Scientist: What are we starting from, and how does it sit on the target?

Target, a DUF255 domain-containing protein from Bacteroidota: MKNTSYNFIFAVWLIGSLISVQTVQAALKTDPIKKVKSTKINFIENSWTAALKKARTEHKYIFVDAYASWCGPCKQLKNTTFNDKEAAAFFNKNFVNLSIDMEKGEGVNLADQWGVQEYPTLMIFDSSGKKVLTSTGFLQPQDLIKFGQQALKKSKS

Starting antibody Fv: VH: EVQLQQSGAELVKPGASVKLSCKASGYTFTDDLIHWVKQRPGRGLEWIGRIYTEDGVAKYNLKFKSKATLTVDKPSSTAYMQLSSLTSEDSAVYYCARANYDDDKWSEYWGQGTTLTVSS VL: QAVVTQESALTTSPGETVTLTCRSSTGASLTGSGVNWVQEKPRHLFTGLIGGTSNRFPGVPARFSGSLIGNKAALTITGAQTEDEAIYFCALKTARYVVFGGGTKLTVL

Here is the predicted structure of the unmutated complex.
Amino acid sequence: MKNTSYNFIFAVWLIGSLISVQTVQAALKTDPIKKVKSTKINFIENSWTAALKKARTEHKYIFVDAYASWCGPCKQLKNTTFNDKEAAAFFNKNFVNLSIDMEKGEGVNLADQWGVQEYPTLMIFDSSGKKVLTSTGFLQPQDLIKFGQQALKKSKS
Amino acid sequence: EVQLQQSGAELVKPGASVKLSCKASGYTFTDDLIHWVKQRPGRGLEWIGRIYTEDGVAKYNLKFKSKATLTVDKPSSTAYMQLSSLTSEDSAVYYCARANYDDDKWSEYWGQGTTLTVSS
Amino acid sequence: QAVVTQESALTTSPGETVTLTCRSSTGASLTGSGVNWVQEKPRHLFTGLIGGTSNRFPGVPARFSGSLIGNKAALTITGAQTEDEAIYFCALKTARYVVFGGGTKLTVL
């Protein structure tokens, strides 16, 4: 009965309907750990390869925040829009989300390949890595959701 | 204090290559951007590119992408710029300048410049 | 590609306040660009003054300040001194490149 920081939780919900069974496994308690809904968009950091792999596996499009650490509007997105509950729920459900610093590592070459000319550049790619949609500059949460919705409409064709 | 010491003046023939150096001292040569700048009389300053000292990855002005190659050697705290296929248009003073990576202030410290003369 | 425009020359007197300006031809937002100001004195002596539009580098005299005025970046010297006679360049940092202005020659008489 190891892995029991949550194993105990798994056992509890069985008790509600299977008193006869719990005696054998003190086991896993999955009162499904109340999944704390993230109040922010969950990003993969600085790995296009990891984002592509996950997107292919999950059959999802990729949302990309192409930024620089010195960029004021980029910081504003990270501190406001990307922490909006509705935008987070929408993007975490529908996309693989990548945050990538265009000033270091593979970000330098990717910025050239993607034609990034100003920060922030918000982009959506299909699961094969083809660019679908681009927006430059700061977006409010509702506009970011609309941006994502436009990309998903294209994928349904 | 922070100092950037550049290599001495160069006199070279057209078609040759040259490698200019910028040695940093007075601080730890990590987490920096080293920028390279060209100055010609009456033409002002042109940004050539910059290199991140931590990962050795460079970013270039498109005008110079086939002309310049930026490298770093961390053990010697030295940044290099190689200029290839030299022409008279490459005659200039070349500077290195240092910035901290996370800082929007990139031009605080400058080297003394290296004069390159390309003459037949 | 953006062109960055500066006054070619300005003249002031000791004790006066003078403002040098820097404007991008594309009208790109200067708040996101991180404007830097650099001073060139004789014998190719370059010294950084201002980074991030308004942040004075350590050791730079307090009479130098940077700001935005409308669609322009500004370097203001409050109480100019004779040693401030120099060429002043602004540099605009974008995602793809850094662009310098043509430089302003400041004469202090």

Colleague: Every structure and binding effect here is computed, not measured. Numbering is sequential along each chain.

Heavy-chain Arg50 and Lys59 form salt bridges with target Glu103, while heavy-chain Tyr52, Asp55 and Val57 meet target Lys104, Gly105 and Val108, respectively. Heavy-chain Tyr101 hydrogen-bonds to target Asp101. Light-chain Lys93 rests against target Trp70, light-chain Ala95 lies along target Val116 to Tyr119, and light-chain Arg96 pairs with target Asp112.

Scientist: What happens with heavy-chain D104E plus light-chain A95N?

Colleague: Predicted binding is sharply reduced, and the mutant has no reliable pose. Heavy-chain Asp104 has no stable target contact, whereas light-chain Ala95 fits against four consecutive target residues. A larger, polar asparagine may not fit there, though the two mutations aren't separated.

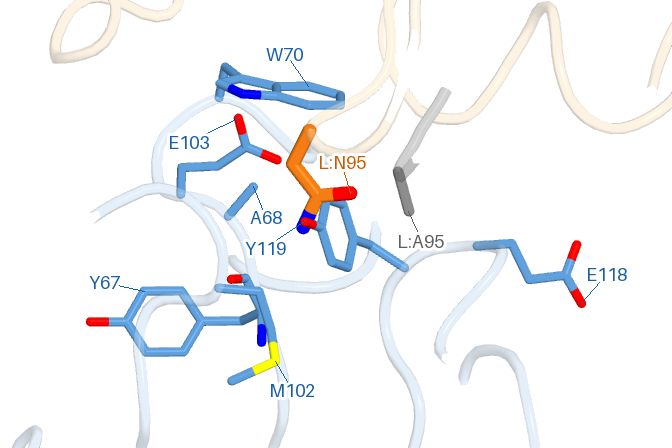
Light-chain A95N overlaid on the earlier pose near target Trp70, Glu118 and Tyr119, with the old side chain gray, the new one orange and target residues blue. In every panel, a dashed line is a polar contact in that particular model; some don't hold up in repeat predictions, and the text doesn't count them.

Scientist: And heavy-chain Y101R with light-chain T94V and R96K?

Colleague: That scores far below the incumbent, still the starting design, and cannot be placed with confidence. Light-chain Thr94 only grazes the target. The other mutations replace the heavy-chain tyrosine contacting target Asp101 and Glu103 and the light-chain arginine paired with target Asp112, so they look more suspect.

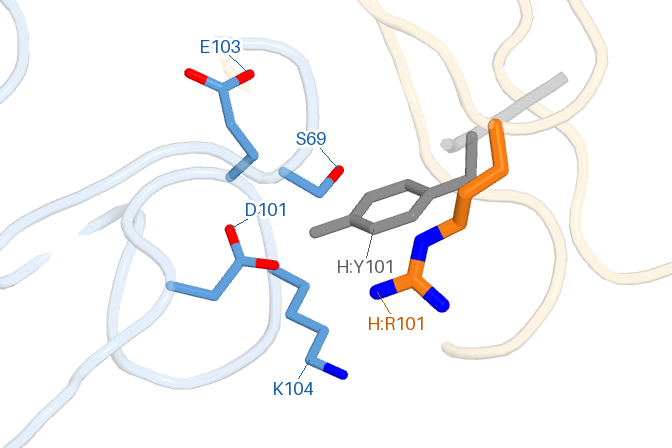
Heavy-chain Y101R overlaid on the earlier pose near target Asp101, Glu103 and Lys104.

Scientist: Suppose we take just heavy-chain Y101R and light-chain R96K?

Colleague: Again predicted binding is greatly reduced, with no dependable pose, so the loss doesn't require light-chain T94V. Both new side chains are positive and replace residues touching target acids, which suggests that complementary charge alone is insufficient. Either mutation could be responsible.

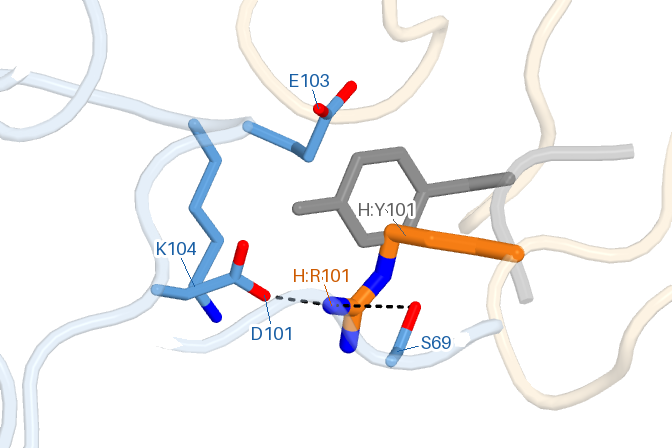
Heavy-chain Y101R beside target Ser69, Asp101 and Glu103.

Scientist: What about light-chain S33Y?

Colleague: It scores below the incumbent. The serine only brushes target Trp70, while the tyrosine lies against target Glu118. However, heavy-chain Asp55 loses its hydrogen bond to the target Gly105 backbone, so accommodating the ring may disturb the fit elsewhere.

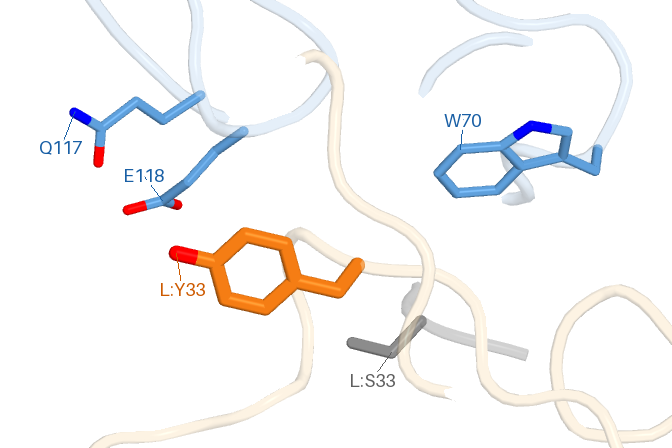
Light-chain S33Y beside target Trp70, Gln117 and Glu118.

Scientist: How does heavy-chain R50K fare?

Colleague: Predicted binding is heavily reduced, and no convincing pose emerges. The arginine engages both the side chain and backbone of target Glu103. Lysine keeps the charge but is shorter and lacks the broad guanidinium group, so it probably cannot reproduce that arrangement.

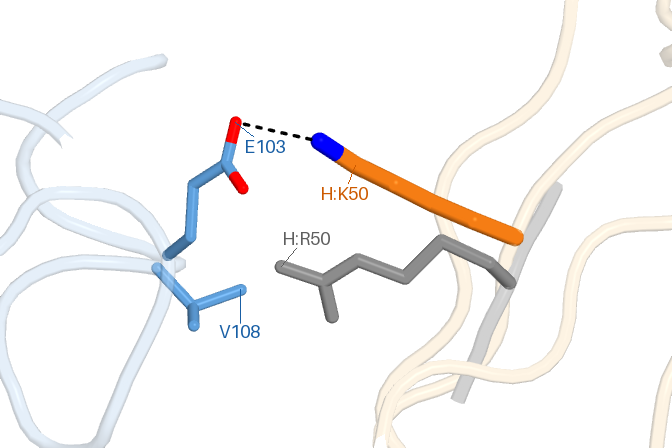
Heavy-chain R50K beside target Glu103 and Val108.

Scientist: And heavy-chain Y52E?

Colleague: This mutant falls far below the incumbent, with its placement uncertain. The tyrosine lies against target Lys104. Glutamate could in principle pair with that lysine, but the ring's flat packing surface seems to matter more.

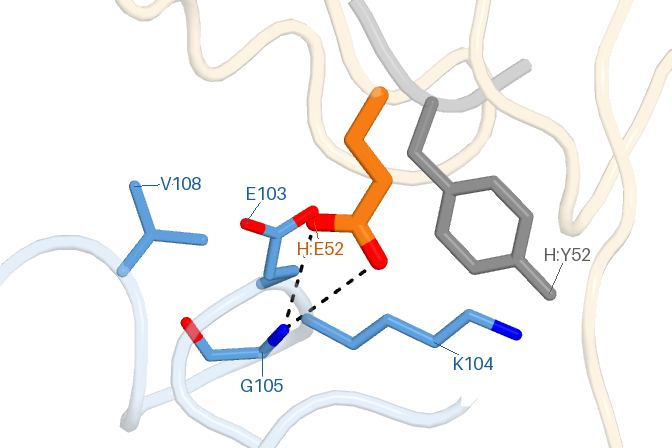
Heavy-chain Y52E beside target Glu103, Lys104 and Gly105.

Scientist: What do heavy-chain Y101W, D102Y and D104E do together?

Colleague: They reduce predicted binding. The tryptophan leans on target Lys104, giving up the tyrosine's hydrogen bond to target Asp101 and its packing on target Glu103. Heavy-chain position 102 still just skims target Ser69, and heavy-chain 104 still has no stable contact. The missing hydroxyl is a plausible cause, though it isn't isolated.

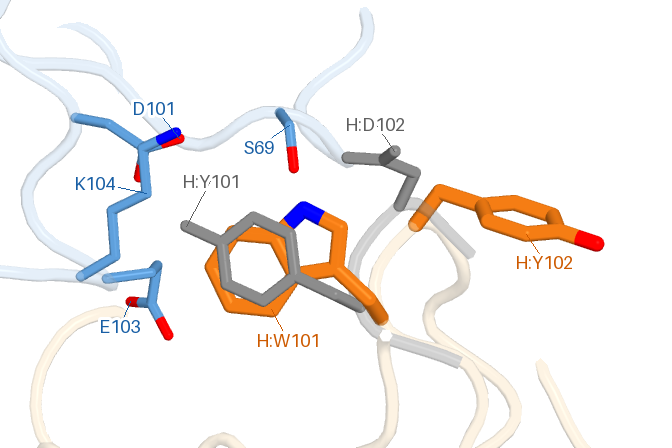
Heavy-chain Y101W and D102Y near target Ser69, Asp101, Glu103 and Lys104.

Scientist: How about heavy-chain Y52K with light-chain G32H?

Colleague: The pair scores far below the incumbent and yields no trustworthy pose. Heavy-chain position 52 loses its ring and gains a charge that could repel target Lys104. Light-chain Gly32 is at the fringe of target Trp70 and Pro73, where histidine might crowd the loop. Either or both could contribute.

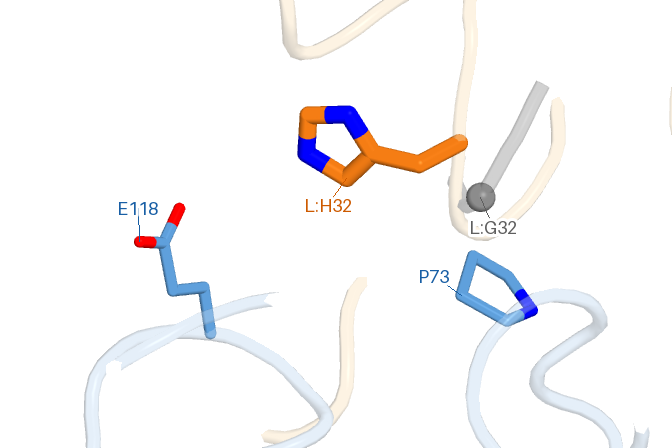
Light-chain G32H overlaid on the earlier pose near target Pro73 and Glu118.

Scientist: What comes of heavy-chain W106E?

Colleague: Predicted binding is improved, and this mutant becomes the incumbent. Neither the tryptophan nor the glutamate holds a stable contact with the target, so contacts don't explain the gain. An indirect effect on the shape or charge of CDR-H3 is possible.

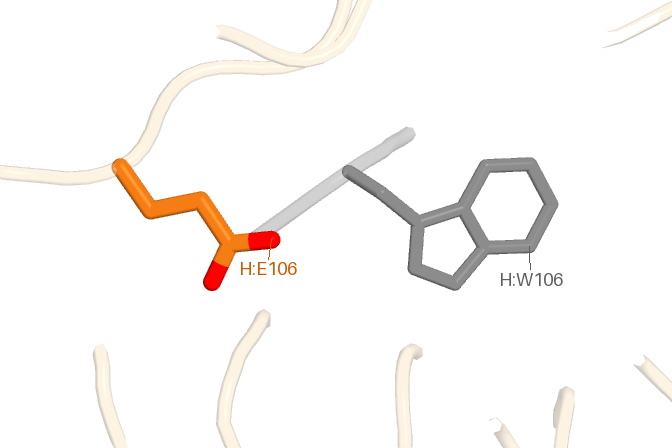
Heavy-chain W106E, with the old binder overlaid on the new pose and no target residue near enough to draw.

Scientist: What does light-chain S33Y do in this background?

Colleague: It scores below the new incumbent. The serine hardly reaches target Glu118, whereas the tyrosine both packs against it and hydrogen-bonds to it. Yet heavy-chain Lys59 stops packing on target Glu103, and heavy-chain Tyr101 loses hydrogen bonds to target Asp101 and the target Ser69 backbone. The local gain apparently costs more across the interface.

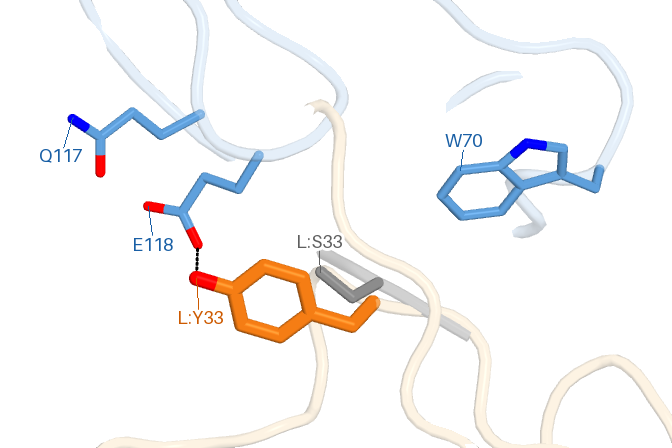
Light-chain S33Y near target Trp70, Gln117 and Glu118.

Scientist: And heavy-chain E108D combined with light-chain S33Y and R96Q?

Colleague: Together they improve predicted binding, and all three are carried forward. Light-chain Gln96 gives up the arginine's salt bridge to target Asp112, but hydrogen-bonds to the backbone of target Ala111 as well as Val116. Light-chain Tyr33 rests on target Glu118, and heavy-chain position 108 has no lasting contact before or after.

Elsewhere, heavy-chain Asp31 gains a salt bridge to target Lys104, and heavy-chain Leu33 and Arg50 now pack on target Glu103. Heavy-chain Arg50 and Lys59 lose hydrogen bonds to the target backbone, and the latter also loses its packing on target Glu103. Since light-chain S33Y alone scores lower, its companions seem to accommodate or outweigh it, but neither can be credited individually.

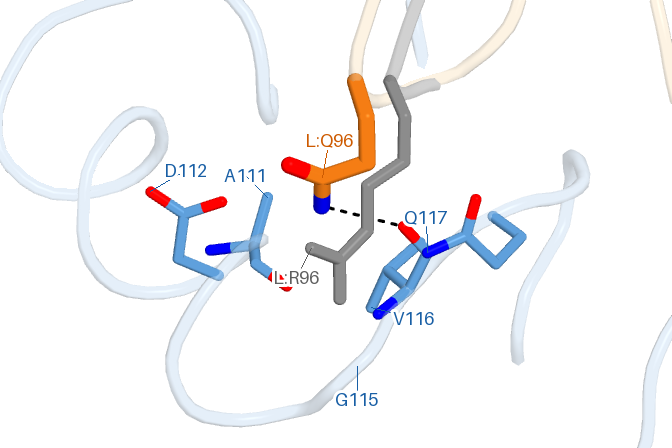
Light-chain R96Q beside target Ala111, Asp112 and Val116.

Scientist: What about heavy-chain Y101E plus light-chain K93F?

Colleague: Predicted binding is drastically reduced, leaving no credible pose. In the incumbent, heavy-chain Tyr101 lies against target Ser69 and Trp70, and light-chain Lys93 also meets that tryptophan. Glutamate removes a ring and brings negative charge near target Asp101, while phenylalanine replaces a flexible cation with rigid bulk. Their effects can't be separated.

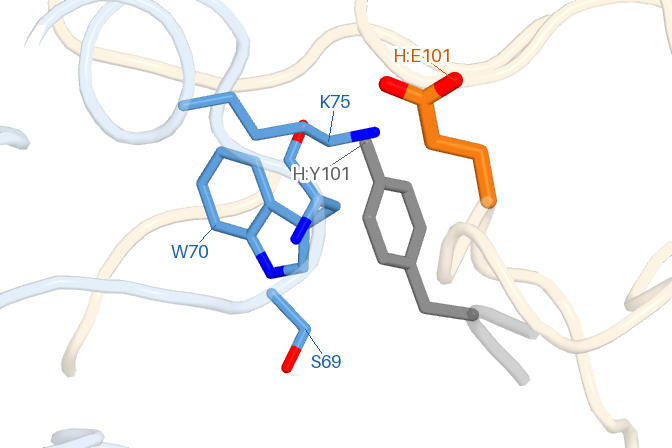
Heavy-chain Y101E overlaid on the earlier pose near target Ser69, Trp70 and Lys75.

Scientist: And light-chain G32F with light-chain K93R?

Colleague: That mutant scores far below the incumbent. The arginine stays against target Trp70, as the lysine does. The phenylalanine packs on target Glu118, but the glycine's backbone hydrogen bond with target Tyr119 disappears. Light-chain Tyr33 also leaves target Glu118, and heavy-chain Lys59 leaves target Val108.

New contacts don't compensate: heavy-chain Asp103 and Glu106 form salt bridges to target Lys75, and heavy-chain Tyr52 meets target Gly105. I suspect the added ring displaces the light-chain loop.

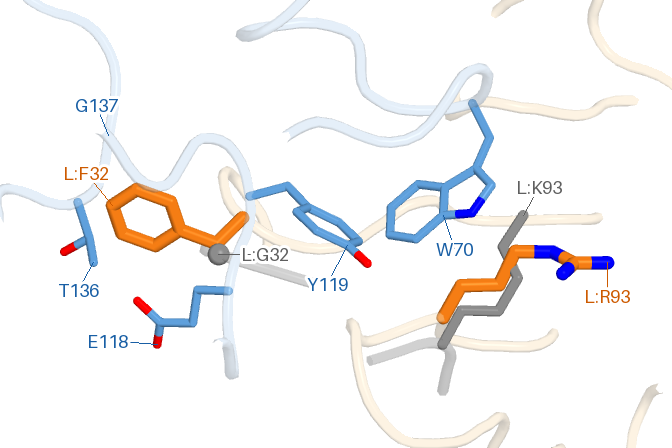
Light-chain G32F and K93R near target Trp70, Glu118 and Tyr119.

Scientist: What if light-chain K93R comes with heavy-chain L33Y?

Colleague: This scores above the incumbent, and both mutations are kept. Heavy-chain Tyr33 retains the leucine's packing on target Glu103 and adds a hydrogen bond to its backbone, although heavy-chain Asp31 loses its salt bridge to target Lys104. Light-chain Arg93 lies on target Trp70, a suitable partner for a flat cation. Neither mutation is isolated, but arginine is tolerated here, which points toward light-chain G32F in the previous loss.

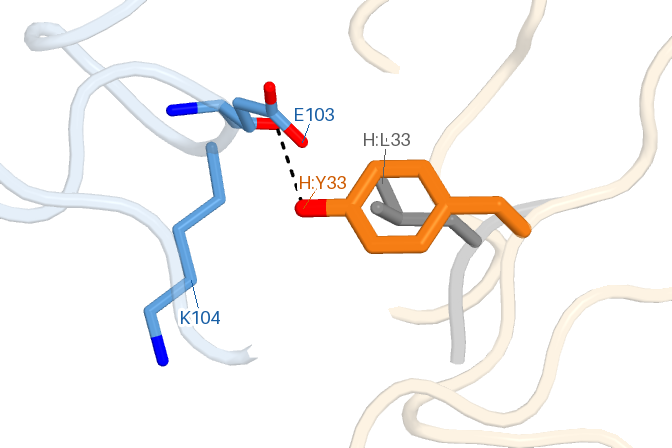
Heavy-chain L33Y beside target Glu103 and Lys104.

Scientist: How does light-chain A95M do?

Colleague: Predicted binding is steeply reduced, and the pose becomes unreliable. The alanine nestles against target Val116, Gln117 and Tyr119, with a backbone-to-backbone hydrogen bond to target Gln117. Methionine probably cannot fit so close. Together with the asparagine mutant, that suggests a size limit regardless of polarity.

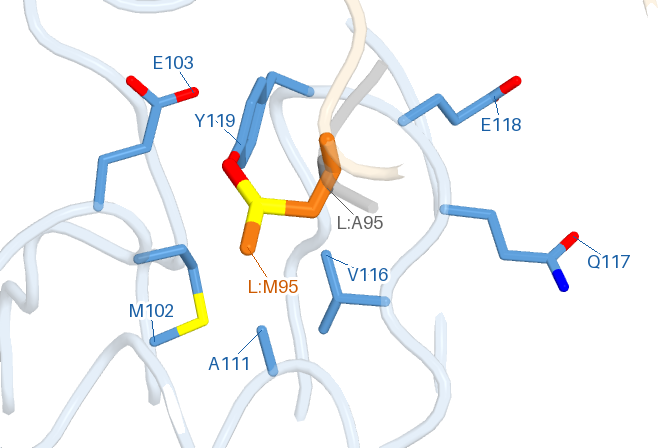
Light-chain A95M overlaid on the earlier pose near target Val116, Gln117 and Tyr119.

Scientist: Which design comes out best overall?

Colleague: The one carrying heavy-chain L33Y, W106E and E108D with light-chain S33Y, K93R and R96Q. It scores far above the starting design, and its interface is predicted with confidence.

Final design: VH: EVQLQQSGAELVKPGASVKLSCKASGYTFTDDYIHWVKQRPGRGLEWIGRIYTEDGVAKYNLKFKSKATLTVDKPSSTAYMQLSSLTSEDSAVYYCARANYDDDKESDYWGQGTTLTVSS VL: QAVVTQESALTTSPGETVTLTCRSSTGASLTGYGVNWVQEKPRHLFTGLIGGTSNRFPGVPARFSGSLIGNKAALTITGAQTEDEAIYFCALRTAQYVVFGGGTKLTVL

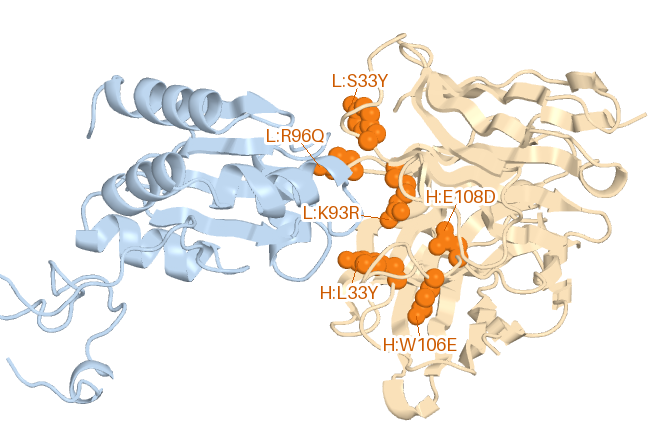
The whole final complex, with the target pale blue, the binder pale orange and side chains that differ from the start as orange spheres.

Scientist: So what does this target want from a binder?

Colleague: Around target Asp101 to Lys104, the predictions favor tyrosines at heavy-chain 33, 52 and 101, which supply packing surfaces and, at 33 and 101, hydrogen bonds. They also favor arginine over lysine at heavy-chain 50. Heavy-chain Asp55, Val57 and Lys59 cover target Gly105 and Val108, and heavy-chain Asp104 pairs with target Lys75. Away from direct contact, glutamate is preferred to tryptophan at heavy-chain 106.

Along target Ala111 to Tyr119, they favor a close approach to the backbone, with small residues at light-chain Gly32 and Ala95 and a hydrogen-bond donor such as glutamine at light-chain 96. Target Trp70 accepts lysine or arginine at light-chain 93. Light-chain Tyr33 on target Glu118 appears in a better design only alongside other mutations.

The predictions argue against enlarging those small residues, replacing the interface tyrosines with charged side chains, or adding a contact at the expense of those already holding the pose.